Nanobody recognition of a Rid family hydrolase

The target was a Rid family hydrolase from Mycobacteriales. Its binding site combined one face of a helix with neighbouring strands and loops from both ends of the chain.

Target sequence: MFSNARVVGDQFFLSGMHAGGPDGIVGGADPYRQAVEAFRRVRVLTEACGATVADIVVLRIYLTDIADKAAVGRARSEVFTGAAPCSTLVEVSGLVDPGLTVEIEAQGVAHGVRAAGQNIPF

Starting nanobody (VHH) sequence: QVQLQESGGGLVQAGGSLRLSCAASGSTSSIFTMGWYRQAPGKEREFVAAIFLDGILRYADSVKGRFTISRDNAKNTVYLQMNSLKPEDTAVYYCAVLDTSSGFKRYWGQGTQVTVSS

Structure prediction before any mutation:
């Protein structure tokens, strides 16, 4: 048993998200499409914590094949259009399902939930 | 599938109180968080409050100290107690749940109107 997310003070910590599920792997063998789904799940969890992806500070990206970094990097750039989070991307020997090619862990700080359209000074 | 039914909206004078309810039904065993969002005319939908499965609470700064979120786990119902209401709280209030079992789906209720008159 584990939590999909934890909130401690203003900080949020997300479990690693991947494209797997009860109906198989979203995106099949395509690492770009798997990353798009994994990032969609990151966004949904972030929003459930009362934050936005702009509040993400750190990403950790785990690949089963480092050759996929460009495809996964493309999916990342589609999500983070402003100041990008810190990001570590590494190859690992496997993920929980042999068909998974990418897993994405995120954490961040919800700077006192802000109304839409307001800029937070940084 | 999760179905959401909000209730408790209405017209109230500034300084007054309302209590919103949202009952979840259907496949509710994997609901991770239940919460409230609101949308005023001409504005984007904004976060109001959420309660997590482990009981952790989150509030928007604009409602802290005035609004209280709570949950009845036996009824799969979340409540929003809104005290010291201001005209700025006028909006359609939406219940939202995140279900993590079926592709991480967020479900929305149909909304309930809250109007705070001066």

All structures and effects were computed, not measured, with each effect resting on a model's assessment of the predicted interface. Residues are numbered sequentially along each chain, not by an antibody scheme.

In the starting model, the nanobody's CDR3 loop laid Leu98 and Phe104 against the target helix around Leu45, while its CDR2 loop met target Arg6, Val7 and Cys49. Binder Phe32 in CDR1 and Tyr37 and Phe47 in the framework added further contacts. Each mutant was made from and compared with the baseline, the best design up to that point.

The CDR3 mutation R106Y was predicted to be neutral. Binder Arg106 had formed a salt bridge with target Glu47 and a hydrogen bond to the backbone of target Val44. Tyrosine gave up both and rested against target Pro121, while the nanobody shifted and lost some packing elsewhere. The salt bridge therefore appeared replaceable, but with nothing gained, arginine stayed.

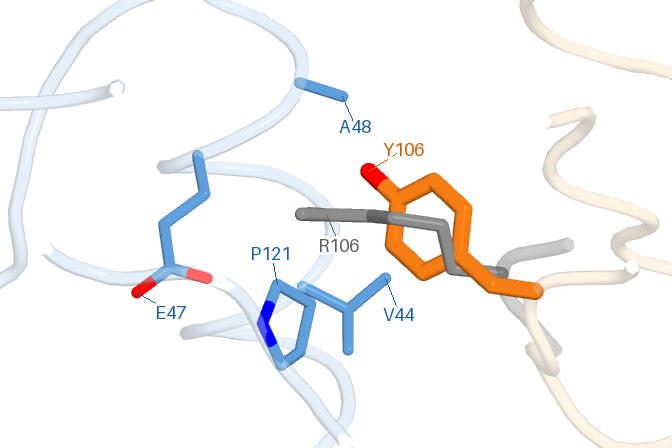
R106Y with target Val44, Glu47, Ala48 and Pro121, showing the old side chain in gray, the new one in orange and target residues in blue. Here and below, any dashes link polar atoms that lie close in one sampled model; the text goes by what most predictions agree on, which may be fewer bonds.

With L53S, in CDR2, predicted affinity increased. Neither leucine nor serine made a persistent contact with the target, so the contacts did not explain the gain. A small polar residue may have suited the loop's conformation or its exposure to solvent. This mutant became the baseline.

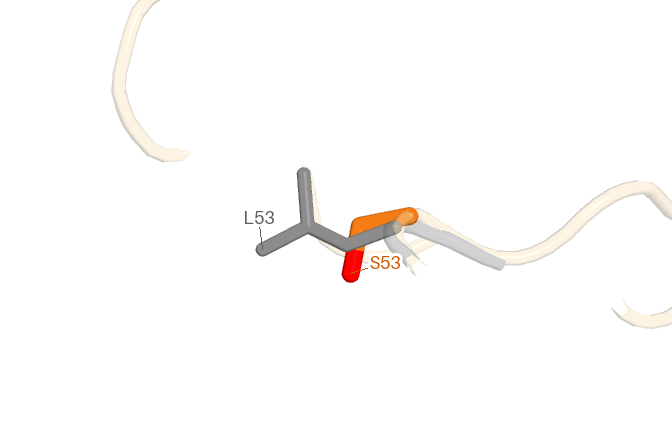
L53S, with no target residue near enough to be drawn.

G103N, in CDR3, was predicted to be beneficial. Glycine had offered only a main-chain hydrogen bond to target Arg40. Asparagine preserved that bond and added one to target Arg41, although binder Leu98 lost its contact with target Ala48. An amide oxygen is a good acceptor for arginine, and the new bond probably accounted for the gain. The mutation was carried forward with L53S.

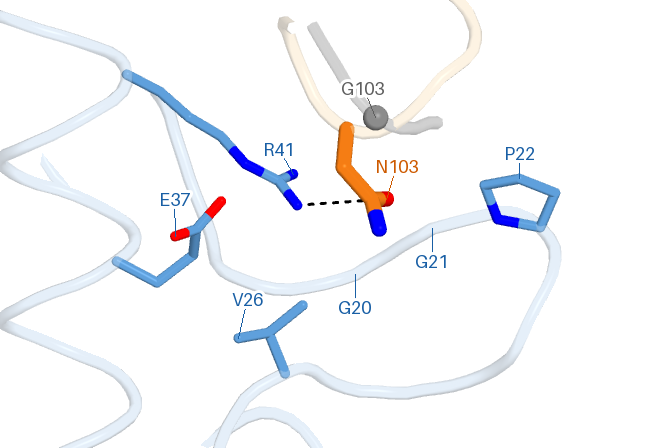
G103N with target Pro22, Val26, Glu37 and Arg41.

Computed binding went down sharply with F104D. The ring of binder Phe104 had nestled among target Asn4, Met17, Arg41 and Leu45, with its backbone bonded to target Arg40. With aspartate, the nanobody could not be placed reliably on the target. A short carboxylate would fill little of this partly nonpolar pocket and be costly to strip of water, which nearby arginines apparently could not offset. Phenylalanine was retained.

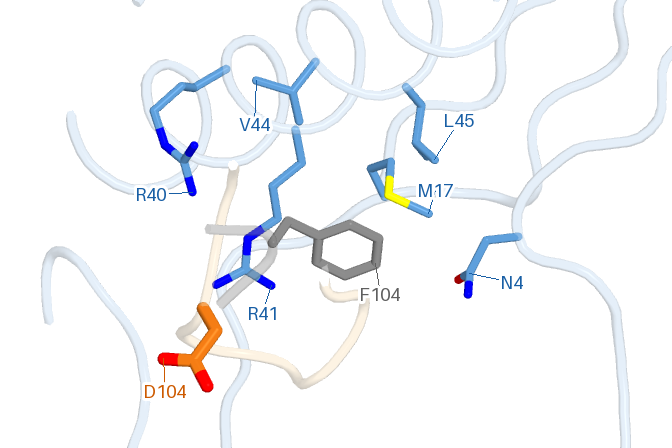
F104D laid onto the earlier design's pose, with target Asn4, Met17, Arg40, Arg41 and Leu45.

N103R was predicted to be strongly deleterious. The main-chain bond to target Arg40 survived and binder Leu98 regained target Ala48, but the hydrogen bond to target Arg41 disappeared. The mutation replaced an acceptor with a positive charge beside these target arginines, so repulsion plausibly compounded the loss. The baseline kept asparagine.

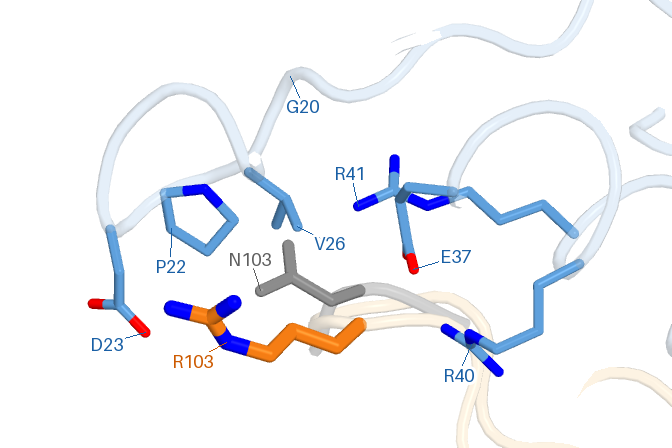
N103R with target Pro22, Asp23, Glu37, Arg40 and Arg41.

L98F, near the start of CDR3, greatly decreased predicted affinity. Binder Leu98 had lain against Val44 and Leu45 on the target helix, whereas the mutant had no dependable binding geometry and was set aside. Both side chains are hydrophobic, which suggested a problem of shape: a broad, rigid ring may not have fitted where leucine did.

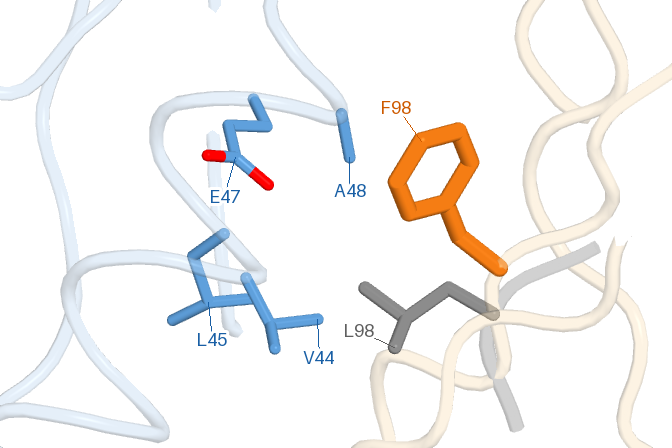
L98F with target Val44, Leu45, Glu47 and Ala48.

In CDR2, R58M caused a large fall in computed binding. Binder Arg58 had leaned on target Val7 and donated hydrogen bonds to the backbone of target Gly9 and Cys49. Methionine is similarly flexible but cannot donate such bonds, and perhaps offered too little packing in exchange. The modelled complex was too uncertain to confirm this, and the baseline was unchanged.

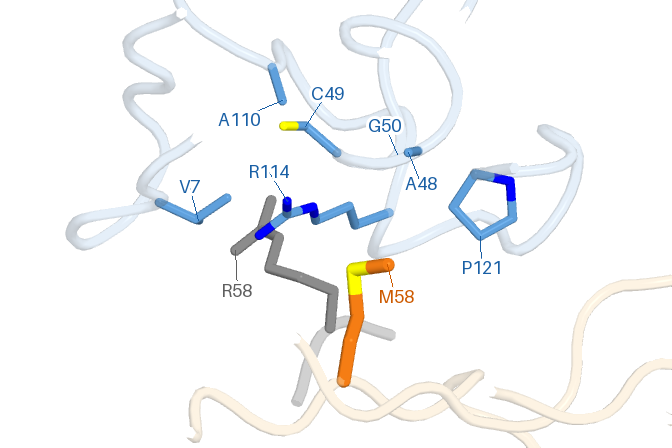
R58M with target Val7, Ala48, Cys49, Gly50 and Arg114.

The CDR3 mutation T100K was predicted to be beneficial. Threonine had packed against target Asn4, while lysine only grazed target Phe2 and Asn4. Binder Phe32 also lost contact with target Ala5, and binder Thr33 with target Ala48. No new salt bridge appeared, and the contacts left the improvement unexplained. The baseline became L53S+T100K+G103N.

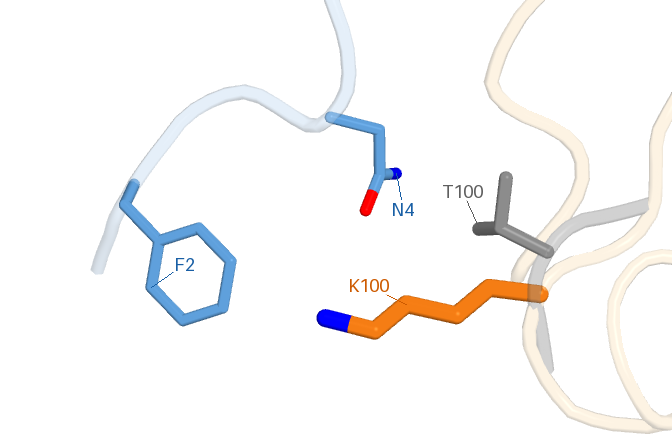
T100K with target Phe2 and Asn4.

With R58L, computed binding went up. Arginine's hydrogen bond to the backbone of target Cys49 gave way to leucine packing among target Val7, Cys49 and Ala115. The nanobody shifted, and its Leu57 and Tyr59 formed main-chain hydrogen bonds with target Ala116 and Arg114, respectively, much as neighbouring strands pair in a sheet. Binder Phe52 gained contact with target Ala48, while the framework released target Asn119, Ile120 and Phe122.

Since methionine had fared poorly here, albeit before T100K was added, hydrophobicity alone was an unlikely explanation. The compact, branched leucine may have filled the nonpolar patch while letting the backbones approach. R58L joined the baseline.

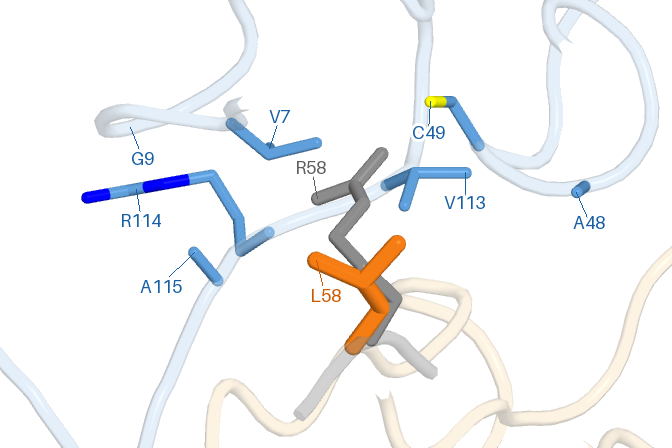
R58L with target Val7, Cys49, Val113, Arg114 and Ala115.

Predicted affinity decreased with F104P. Proline still touched target Met17, Arg41 and Leu45, but no longer reached target Asn4. The main-chain bonds from binder positions 103 and 104 to target Arg40 both vanished, and packing rearranged elsewhere. Proline lacks an amide hydrogen and restricts the backbone, which could explain the lost bonds, while its nonpolar ring may have made it less damaging than aspartate. It was not kept.

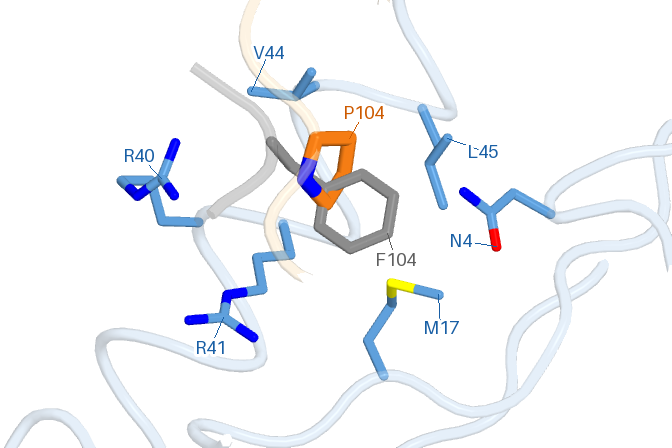
F104P with target Asn4, Met17, Arg40, Arg41 and Leu45.

F52W, in CDR2, was predicted to be highly deleterious. Binder Phe52 had covered Ala48 and Cys49 at the end of the target helix, and with tryptophan no credible arrangement of the complex emerged. The larger indole probably lacked room against these small residues, where a ring lies close to the target backbone. The mutant was discarded.

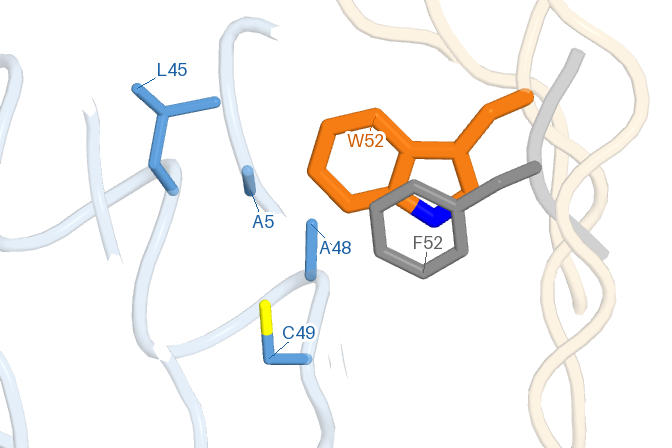
F52W with target Ala5, Leu45, Ala48 and Cys49.

L58F sent computed binding steeply down. Phenylalanine kept leucine's contacts with target Val7, Cys49 and Ala115 and added target Val113, while binder Lys64 reached target Arg114. These additions gave no evident reason for the decline, though the ring may have been accommodated only with strain. Leucine remained in the baseline.

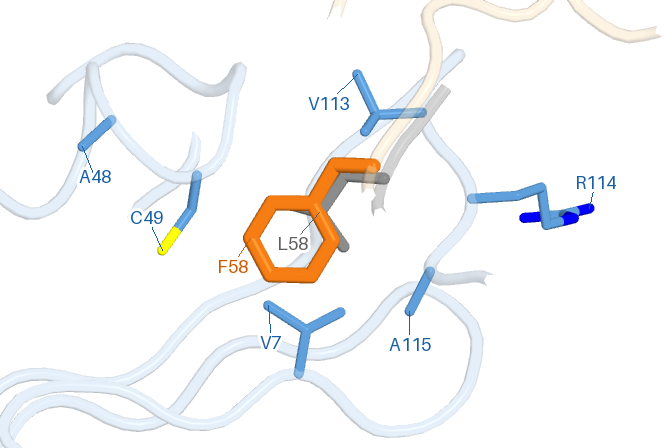
L58F with target Val7, Cys49, Val113, Arg114 and Ala115.

For F52P, the decrease in predicted affinity was large. Phenylalanine's packing against target Ala48 and Cys49 was lost, and proline found no lasting contact of its own. Taken with the tryptophan mutant, this suggested that the position needed enough reach to meet the helix without excess bulk, although proline might also have distorted CDR2. Phenylalanine stayed.

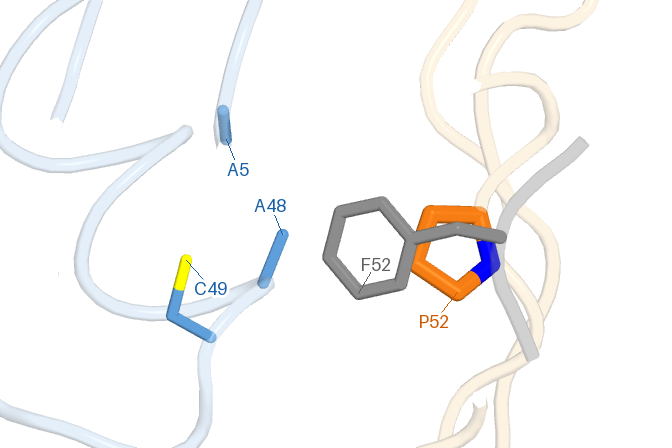
F52P with target Ala5, Ala48 and Cys49.

L57I, also in CDR2, left computed binding essentially unchanged. Isoleucine maintained the backbone hydrogen bond that leucine had made with target Ala116. An interaction carried by the main chain could reasonably tolerate an exchange between side chains of equal size and similar character. The baseline kept leucine.

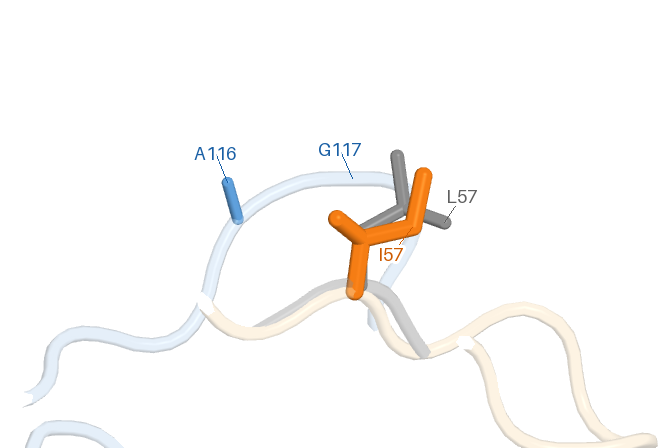
L57I with target Ala116 and Gly117.

At the same position, L57A was predicted to be deleterious. The backbone bond to target Ala116 was lost, as was the contact between binder Phe52 and target Ala48. Alanine has the same main-chain groups as leucine and isoleucine, so the effect was presumably indirect: the larger side chains may have held this segment in the extended shape needed for pairing. The mutation was dropped.

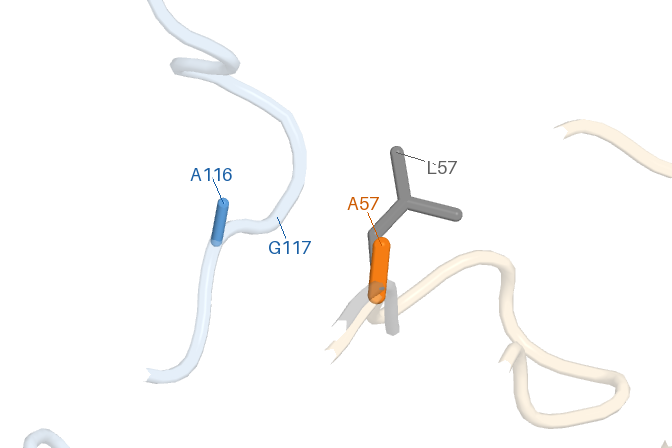
L57A with target Ala116 and Gly117.

The predicted effect of S101I, in CDR3, was neutral. Serine and isoleucine each merely brushed target Pro22. The added nonpolar surface seemed to find little to cover at this edge of the interface, and serine was retained.

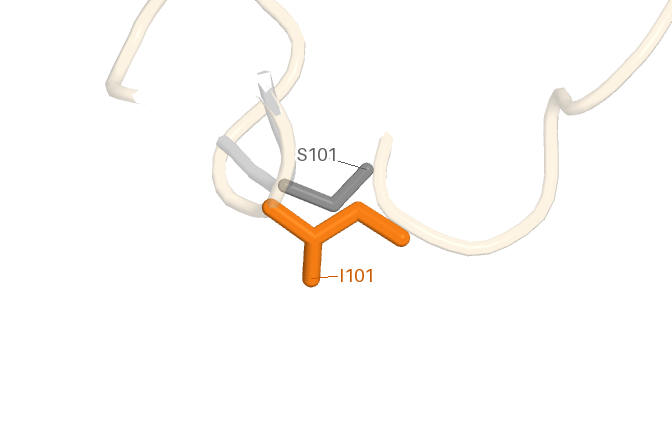
S101I, with no target residue within drawing range.

The best design overall was L53S+R58L+T100K+G103N. Its predicted binding was far better than that of the starting nanobody, and its interface was modelled with confidence.

Final sequence: QVQLQESGGGLVQAGGSLRLSCAASGSTSSIFTMGWYRQAPGKEREFVAAIFSDGILLYADSVKGRFTISRDNAKNTVYLQMNSLKPEDTAVYYCAVLDKSSNFKRYWGQGTQVTVSS

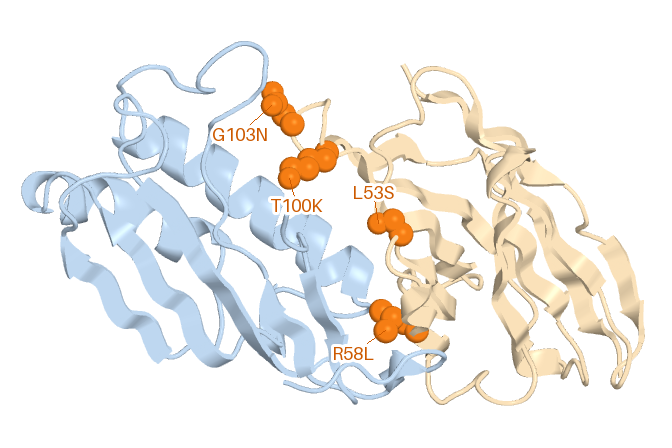
The whole final complex, with the target in pale blue, the binder in pale orange and side chains that differ from the start as orange spheres.

Against this target, the predictions favored closely fitted nonpolar side chains: binder Phe104 in the pocket of target Asn4, Met17, Arg41 and Leu45, binder Leu98 and Phe52 along the helix, and binder Leu58 among target Val7, Cys49 and Ala115. They also favored backbone pairing between CDR2 and target Arg114 and Ala116, supported by leucine or isoleucine at binder position 57, and a neutral hydrogen-bond acceptor, binder Asn103, facing target Arg41. Binder Ser53 and Lys100 were preferred for reasons the contacts did not reveal, while positions 101 and 106 each tolerated the one replacement tried.

The changes to avoid in the binder, by these predictions, were larger aromatic residues at positions 52, 58 and 98, methionine at 58, proline at 52 or 104, alanine at 57, aspartate at 104 and arginine at 103. Matching the shape of each patch appeared to matter more than adding hydrophobic bulk.